# A nanobody at the surface of a Vibrio GIY-YIG nuclease

The starting design is a 113-residue nanobody that sets all three CDR loops against a GIY-YIG nuclease family protein from Vibrio, or possibly one domain of it.

Target: MRFSDILDIFEREFKPLLGKFCHYNLSVQEAIDTQDDYIWHPGVYVWFHPKDGVLRVGRSLSNSRKRSLEHVGHNTGGLIKEYAQDSETRIFLFNVKDISDYHWVASLEIYFENELNPVLKAGRQG

Starting design: DVQLVESGGGLVQPGGSLRLSCAASESDFSKYGRAWYRQGPGEQRELVAVILSRGRLNYADSVKGRFTISRDNAKNMVYLLMSNLRPEDTAVYYCNRPNYGPWGQGTQVTVSS

Modelled complex:
Amino acid sequence: MRFSDILDIFEREFKPLLGKFCHYNLSVQEAIDTQDDYIWHPGVYVWFHPKDGVLRVGRSLSNSRKRSLEHVGHNTGGLIKEYAQDSETRIFLFNVKDISDYHWVASLEIYFENELNPVLKAGRQG
Amino acid sequence: DVQLVESGGGLVQPGGSLRLSCAASESDFSKYGRAWYRQGPGEQRELVAVILSRGRLNYADSVKGRFTISRDNAKNMVYLLMSNLRPEDTAVYYCNRPNYGPWGQGTQVTVSS
């Protein structure tokens, strides 16, 4: 599986909404450093490794970049911290351009969780 | 040309044990993570266990403490040791790389008294 496969899955159900989203395919370092108009927006994040597939899917209704990186800095997410030090690890972001469109972020996260079947399940508290 | 052959399924009583085997015919077998999935009647396929490329293991909550995934890189084999089997473990079991397209035939596990 590659980023293009995830884009195909996204477009299959979200084709009418393509204009509301932007997406990023980033290394961990690029996720830290990238300065772009929408990088700070609500979105879905996907942790990916070419040898292990989709590791984790999550969302932030405020800042997907920040939320995805929280797993690196403060012992959140367990195994994700180890992958953050691997040069092959990718972070994909699917962010809404208009922050008021955050309800589509919630729908996309559920859709991606079901379709991508990540190998590290979110540590949900209930 | 990747072929996946699951074996070791069968009929077993509750509380019993089975060992599933998976042979993979791909190059660089040891490079990738390996996982077991299962699909019960009328259900979606679900992840049961994974051994990640970095060597770490993860299990579905429903099987944790009862199932053990392992691999033999020299033989290109993945195993699932299932113990204390329950009727709800009845399913077709598949092995694969995480998020990989082609599926094998699977091996049927039936747990019934």
């Amino acid at each position: 599986m590659r980023f293009s496969d995830i884009l195909d899955i996204f477009e299959r159900e979200f084709k009418p909404l393509l204009g509301k989203f932007c997406h990023y395919n980033l290394s961990v370092q690029e996720a830290i450093d990238t300065q772009d108009d929408y990088i700070w927006h609500p979105g879905v994040y996907v942790w990916f490794h070419p040898k292990d597939g989709v590791l984790r899917v999550g969302r932030s209704l405020s800042n997907s970049r920040k939320r995805s990186l929280e797993h690196v800095g403060h012992n959140t997410g367990g195994l994700i911290k180890e992958y953050a030090q691997d040069s092959e690890t990718r972070i994909f972001l699917f962010n809404v351009k208009d922050i008021s469109d955050y309800h589509w972020v919630a729908s996309l996260e559920i859709y991606f969780e079901n379709e991508l079947n990540p190998v590290l399940k979110a540590g949900r508290q209930g | 040309d990747v072929q996946l052959v699951e074996s070791g399924g069968g009929l077993v009583q509750p509380g019993g044990s089975l060992r599933l085997s998976c042979a993979a015919s791909e190059s660089d077998f040891s490079k990738y993570g390996r996982a077991w999935y299962r699909q019960g009647p009328g259900e979606q396929r679900e992840l049961v266990a994974v051994i990640l490329s970095r060597g770490r293991l993860n299990y579905a909550d429903s099987v944790k403490g009862r199932f053990t995934i392992s691999r033999d890189n020299a033989k290109n084999m993945v195993y699932l040791l299932m113990s204390n089997l329950r009727p709800e473990d009845t399913a077709v079991y598949y092995c694969n790389r995480p998020n990989y397209g082609p599926w094998g035939q699977g091996t049927q596990v039936t747990v019934s008294s």

Numbering runs sequentially along each chain and follows no antibody scheme. All structures and changes in binding come from computation, not measurement.

In CDR1, Lys31 and Tyr32 rest on the target's Lys51, while the Gly33 backbone hydrogen-bonds to target Lys51 and Asp52. In CDR2, Leu52 lies against target Asp52 and Tyr83, and Ser53 hydrogen-bonds to that aspartate. The binder's Arg54 and Arg56 form salt bridges with target Asp86 and Glu82, respectively, and its Asn58 bonds to the backbone of target Val119. In CDR3, Pro98 touches target Asp52 and Val119, and Asn99 bonds to the backbone of target Val54 and Leu116.

Each step edits the working design, the best one so far.

## CDR2 and the loops beside it

The predicted verdict on the first step, L52V, S53P and P98T, is greatly reduced binding. No reliable pose emerges, so any explanation rests on the old contacts. Valine shortens the side chain that reaches target Tyr83, and proline has neither the hydroxyl nor the backbone NH that serine can offer target Asp52. Either change could matter, as could the threonine in CDR3.

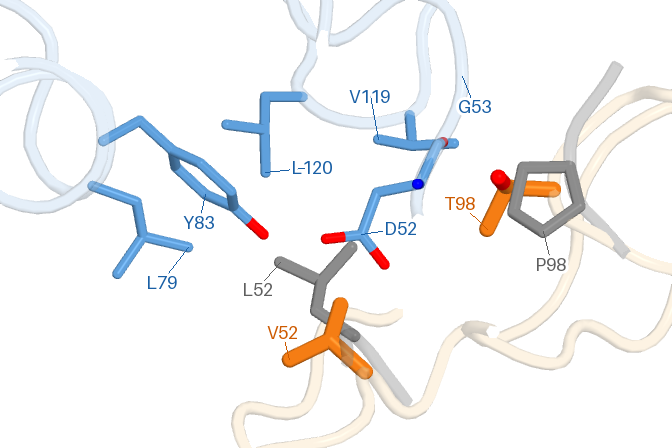
L52V and P98T laid onto the earlier pose near target Asp52, Tyr83 and Val119, with old side chains gray, new ones orange and target residues blue. Throughout, dashed lines are the polar contacts of just the one model drawn; the text goes by what most predictions agree on, which may be fewer bonds.

Should the binder carry Y32H, R54S and R56S, its predicted affinity falls. His32 only grazes target Lys51, and the binder's Lys31 loses its hold there too. Ser56 still touches target Leu79, but both CDR2 salt bridges disappear, which plausibly contributes to the loss.

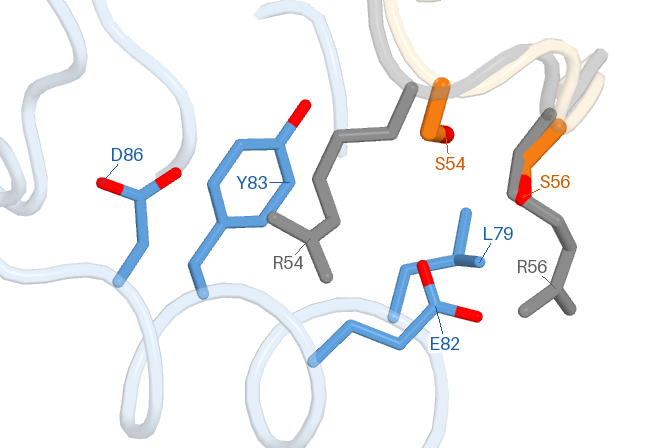
R54S and R56S beside target Leu79, Glu82, Tyr83 and Asp86.

Together, L52I, S53N and R97M sharply lower predicted affinity, and the model again settles on no convincing pose. Isoleucine branches closer to the backbone than leucine, and asparagine is longer than serine, so both may fit poorly around target Asp52. The binder's Arg97 has no steady target contact to lose, though it could help shape CDR3.

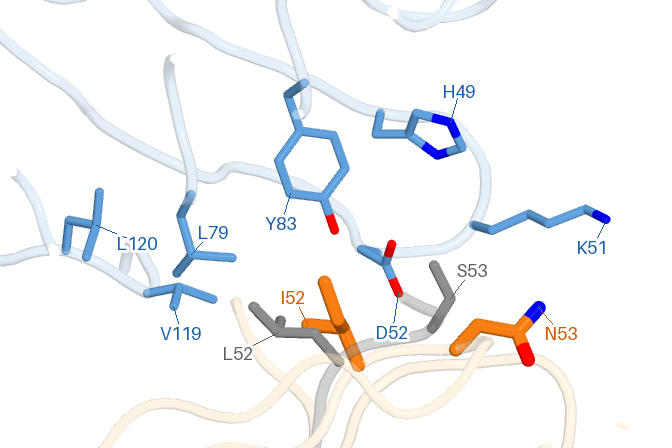
L52I and S53N near target Lys51, Asp52 and Tyr83.

Next come Y32H, L52F and S53L, and the computed result is a large loss. With no trustworthy pose, the new contacts are unknown, but leucine cannot replace the serine hydroxyl beside target Asp52. Binder positions 52 and 53 have so far changed only together, so their effects cannot be separated. The starting design remains the working design.

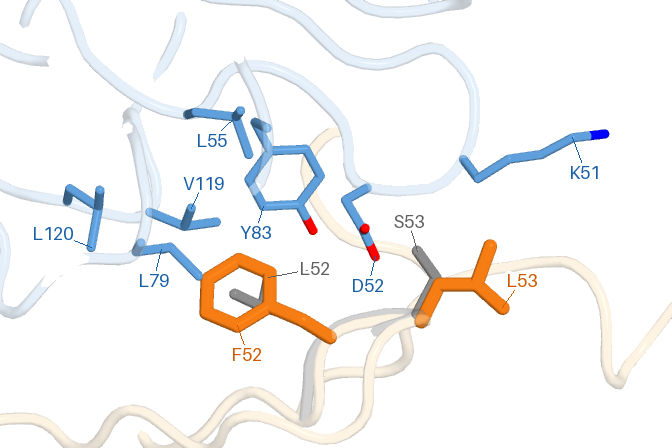
L52F and S53L near target Lys51, Asp52, Leu79 and Tyr83.

## CDR3 and the acidic patch

For predicted binding, the combination of K31S, P98R and N99D is beneficial, and all three edits carry forward. Where proline offers only packing, the binder's Arg98 hydrogen-bonds to the backbone of target Asp52, Val54 and Asn117. Its guanidinium group is well suited to such a cluster of carbonyl oxygens.

Asp99 gives up the asparagine's bonds and only brushes target Met1, while Ser31 retains little contact with target Lys51. In CDR2, Leu52 now reaches target Leu79, and Arg54 adds a salt bridge to target Glu82. Arg98 is an appealing explanation, but this step does not isolate it.

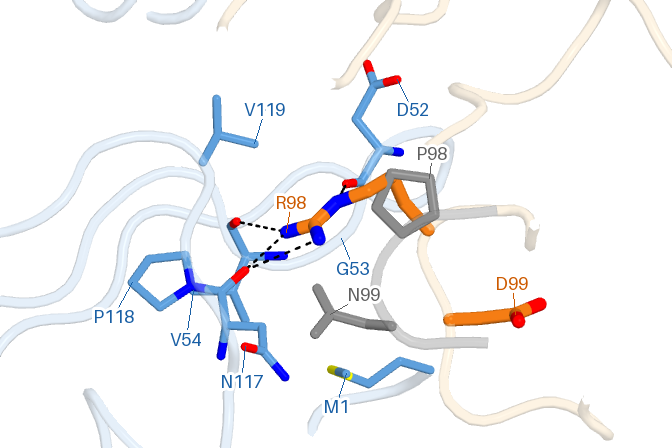
P98R and N99D among target Met1, Asp52, Val54 and Asn117.

R54K with Y100G places the binder above the working design in predicted binding, and both edits are kept. Lys54 lies along target Glu82, Tyr83 and Asp86, keeping the salt bridge to Asp86 but losing the one to Glu82. Gly100 just grazes target Met1, replacing a tyrosine with no steady contact. These contacts do not clearly explain the gain.

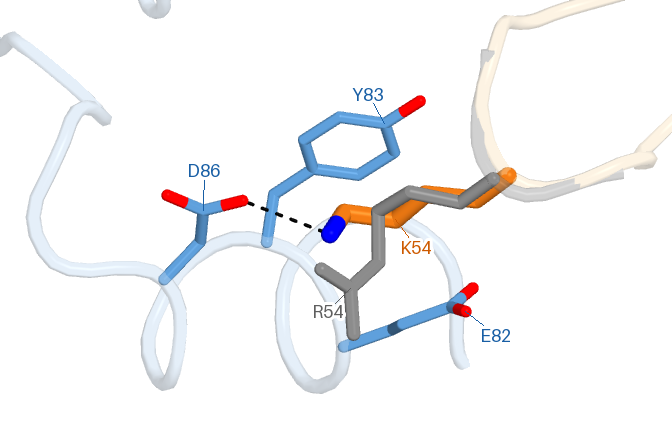
R54K beside target Glu82, Tyr83 and Asp86.

The computed verdict on S31R, K54R and G100R is reduced binding. The binder's Arg31 brings positive charge close to target Lys51, a likely repulsion. Arg100 finds no steady partner, and the backbone bond that the working design's Asp99 makes with target Met1 is lost. Arg54 restores the salt bridge to target Glu82, yet the set still fares worse.

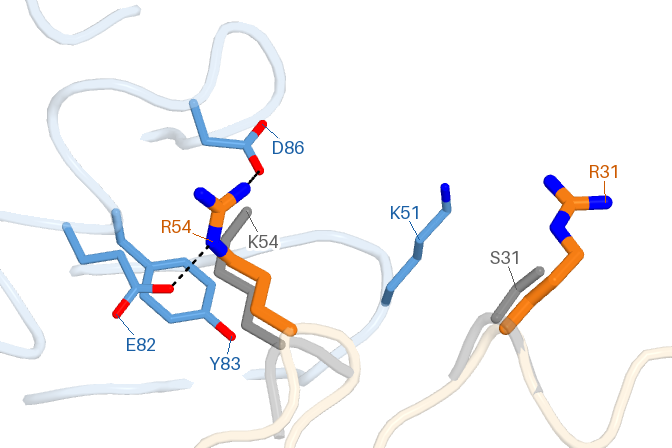
K54R and S31R near target Lys51, Glu82, Tyr83 and Asp86.

## Position 56 and the target helix

With G33E, R56Q and G100A, affinity is expected to fall steeply. In the working design, Arg56 bonds to the backbone of target Gly77 and Gly78 and pairs with Glu82. Gln56 keeps only packing and a hydrogen bond with that glutamate. The binder's Glu33 loses glycine's backbone bonds and presses an acid against target Asp52, probably the more serious problem. Ala100 makes no steady contact, and the bond from Asp99 to target Met1 disappears.

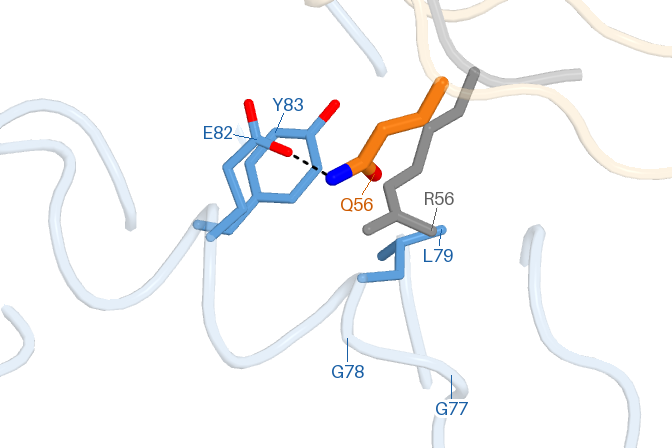
R56Q near target Gly77, Gly78, Leu79 and Glu82.

The pair R56H and N58E leaves predicted affinity about unchanged and is not adopted. His56 rests on target Leu79 and Glu82, with a hydrogen bond in place of the salt bridge. Glu58 loses asparagine's bond to the backbone of target Val119 but lies against both Val119 and Leu120. Arginine therefore appears replaceable at binder position 56.

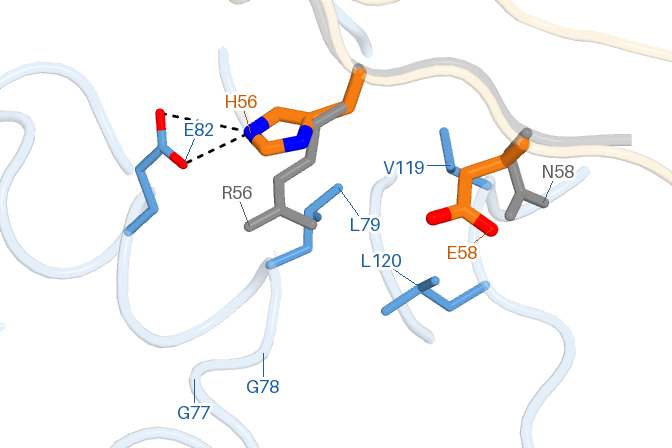
R56H and N58E near target Leu79, Glu82, Val119 and Leu120.

For R56K, N58Y and R98A, the computed result is roughly neutral, and the working design stands. Lys56 makes only glancing contact, and Ala98 loses the arginine's hydrogen bonds while still touching target Asp52. The binder's Tyr58 spreads across target Leu79, Val119 and Leu120, and this nonpolar packing may offset the losses. Arg98 is evidently dispensable in this combination.

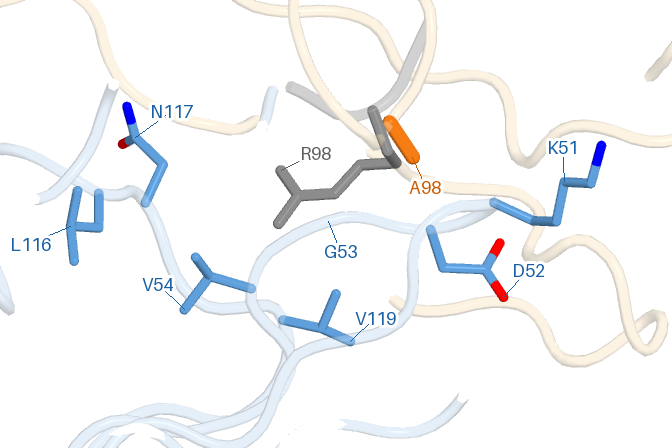
R98A near target Asp52, Val54 and Asn117.

For modelled binding, R56Y with R98L is detrimental. Tyr56 makes much the same contacts as histidine, on target Leu79 and Glu82. Leu98 touches target Asp52 and Val119 but cannot bond to the nearby backbone, and the binder's Asn58 stops packing against target Val119. Arginine's bonds may be missed more here because no new packing at position 58 compensates.

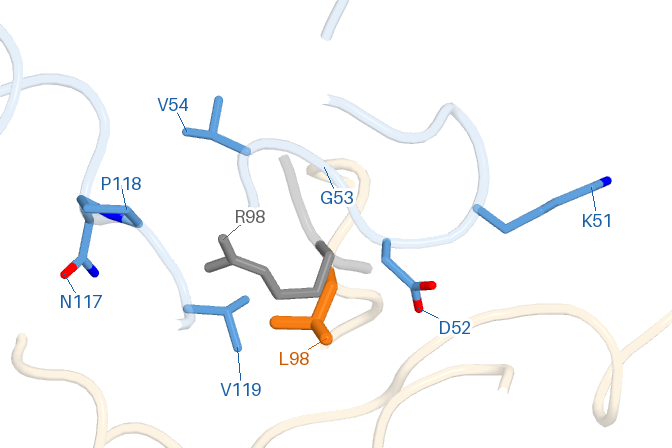
R98L near target Asp52, Val54, Asn117 and Val119.

## CDR1 and the outer contacts of CDR2

D28Y with K54L puts the binder far below the working design in predicted binding. Binder position 28 has no steady target contact before or after. Leu54 still lies on target Glu82 and Tyr83, but the salt bridge to Asp86 is gone. This suggests that charge matters at position 54, although an indirect effect of Tyr28 remains possible.

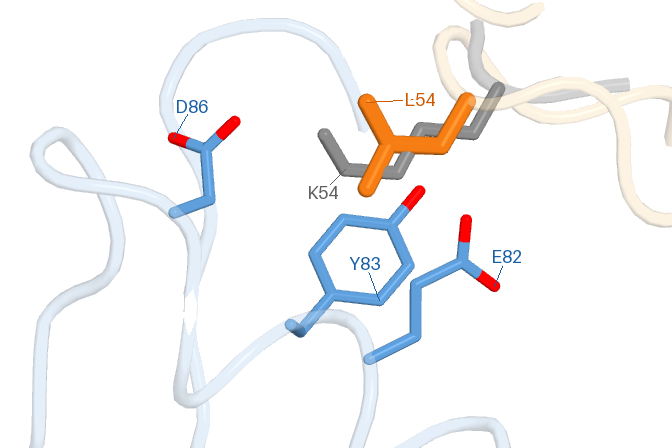
K54L beside target Glu82, Tyr83 and Asp86.

The predicted verdict on D28E, K54F and D99W is much weaker binding. Glu28 also stays clear of the target. Phe54 touches the same residues as lysine but cannot form a salt bridge, again pointing to charge. The binder's Trp99 trades its backbone bond with target Met1 for packing on Met1, Phe48 and Gly53, while its Val50 loses contact with target Val119. Bulk in CDR3 may add to the cost.

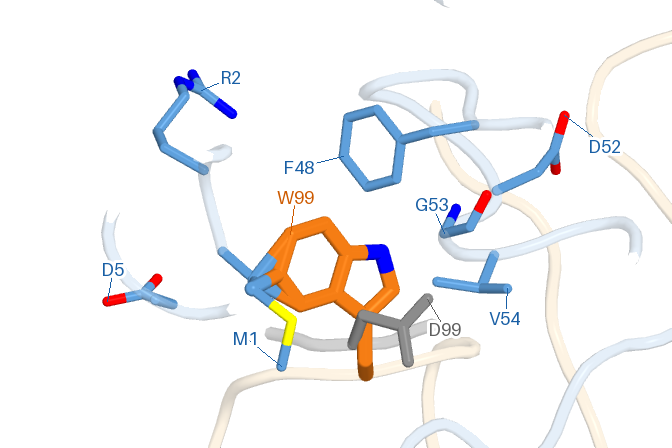
D99W among target Met1, Phe48 and Gly53.

Should the binder take Y32R and R56K, its expected affinity drops. The working design's Tyr32 both packs against and hydrogen-bonds to target Lys51, whereas Arg32 hardly engages that loop. Lys56 keeps only a bond to the backbone of target Gly77. Since R56K also appears in a neutral step, suspicion leans toward the lost tyrosine, though Tyr58 may have masked a cost there.

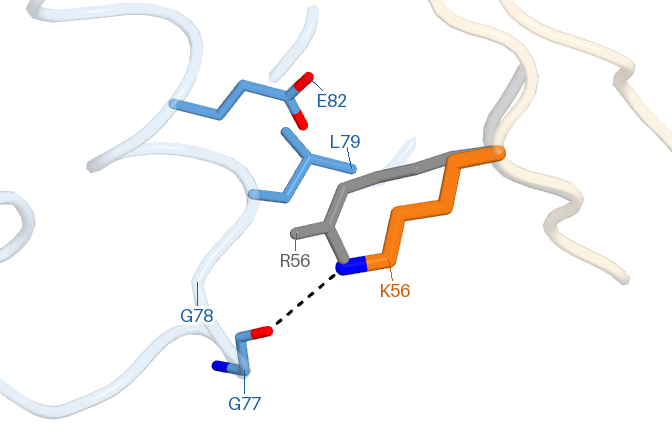
R56K near target Gly77, Gly78, Leu79 and Glu82.

Together, S31T, R34N and R56H raise predicted affinity, and all three enter the working design. Thr31 skims target Lys51 as serine does, and binder position 34 has no steady contact in either form. His56 again rests on target Leu79 and hydrogen-bonds to Glu82. The binder's Ser53 regains packing on target Lys51, while its Asn58 loses the bond to target Val119. R56H was neutral alongside N58E, and the contacts do not reveal which edit helps here.

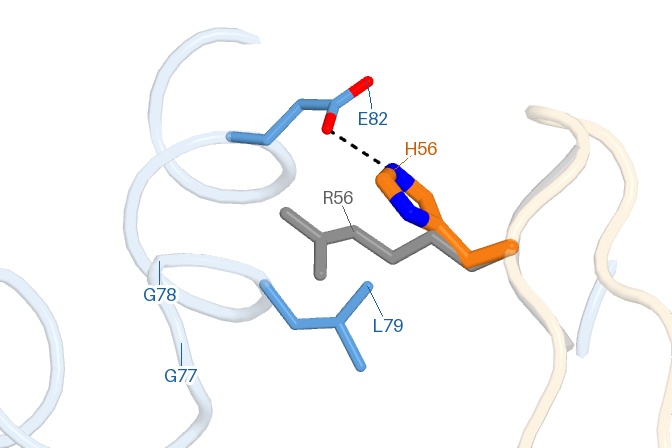
R56H near target Gly77, Gly78, Leu79 and Glu82.

## The centre of the interface

For G33R, L52F and N58T, the computed result is a heavy loss, and the binder shifts on the target. Phe52 leaves target Asp52 and Tyr83 to lie against Leu55, Leu79, Val119 and Leu120. Arg33 keeps its backbone bond to target Lys51, but packs on target Asp52 instead of bonding to it. Thr58 loses contact, and Arg98 loses its bonds to target Asp52 and Val54. The larger central side chains probably force the displacement.

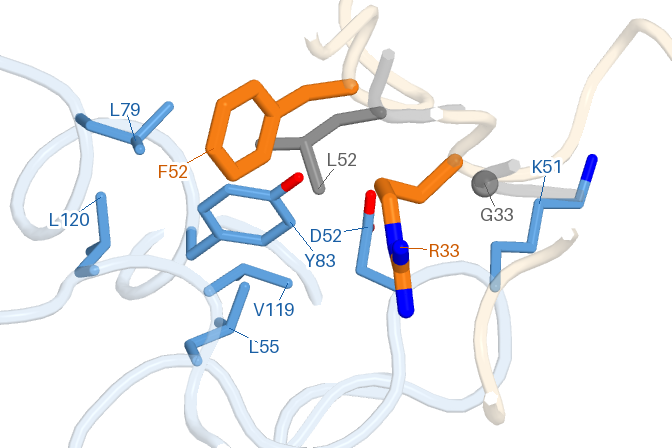
L52F and G33R among target Asp52, Leu55, Tyr83 and Val119.

For predicted binding, the set V50I, L52Y and G100N is strongly detrimental. Tyr52 touches target Leu55 and Leu79 but gives up leucine's contacts with Asp52, Tyr83 and Val119. Ile50 loses target Val119, and Asn100 finds no steady partner. The binder's Ser53 gains a bond to target Tyr83, but its Gly33 loses the bond to target Asp52. As with phenylalanine, a ring at position 52 seems to unseat neighbouring contacts.

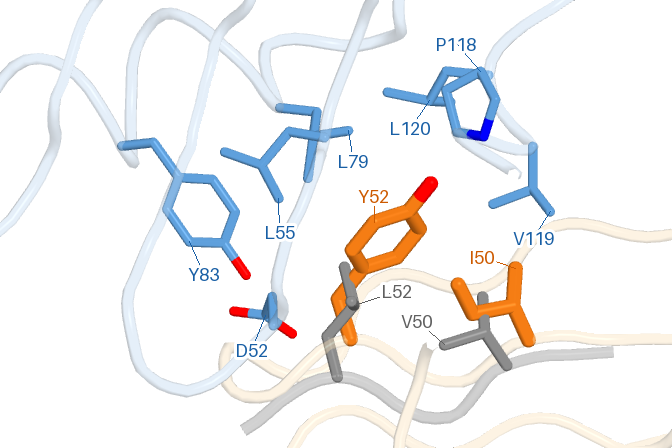
L52Y and V50I near target Asp52, Leu55, Leu79 and Val119.

## The resulting complex

The best design overall is the one from step 15. It differs from the start by K31T, R34N, R54K, R56H, P98R, N99D and Y100G. Its predicted binding is far better than the starting design's, and its interface is modelled with confidence.

Final design: DVQLVESGGGLVQPGGSLRLSCAASESDFSTYGNAWYRQGPGEQRELVAVILSKGHLNYADSVKGRFTISRDNAKNMVYLLMSNLRPEDTAVYYCNRRDGGPWGQGTQVTVSS

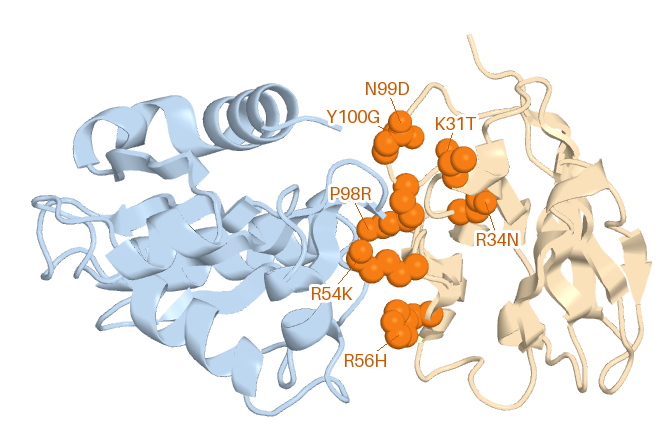
The whole final complex, with the target pale blue, the binder pale orange and side chains that differ from the start as orange spheres.

## What this target wants

The predictions favor a closely fitted centre. The binder's Gly33 and Ser53 hydrogen-bond to the target's Lys51–Asp52 segment, Tyr32 covers target Lys51, and Leu52 spans target Asp52, Leu79, Tyr83 and Val119. Every variant that replaces one of these four fares worse, though always alongside other edits.

Around that centre, the predictions favor a positive side chain at binder position 54 to pair with target Asp86, with lysine in the best design. Position 56 is more tolerant, and histidine suits it by combining packing on target Leu79 with a bond to Glu82. Arginine at 98 can bond to the target's backbone, although alanine is tolerated in a variant with Tyr58. The best design completes the interface with Val50 and Asn58 on target Val119, framework Tyr37 and Leu47 on target Asn117, and Asp99, followed by Gly100, at target Met1.

The predictions argue against large side chains at binder position 33, aromatic or beta-branched ones at 52, loss of the serine at 53, uncharged residues at 54, and arginine at 31 or 32 beside the target's Lys51.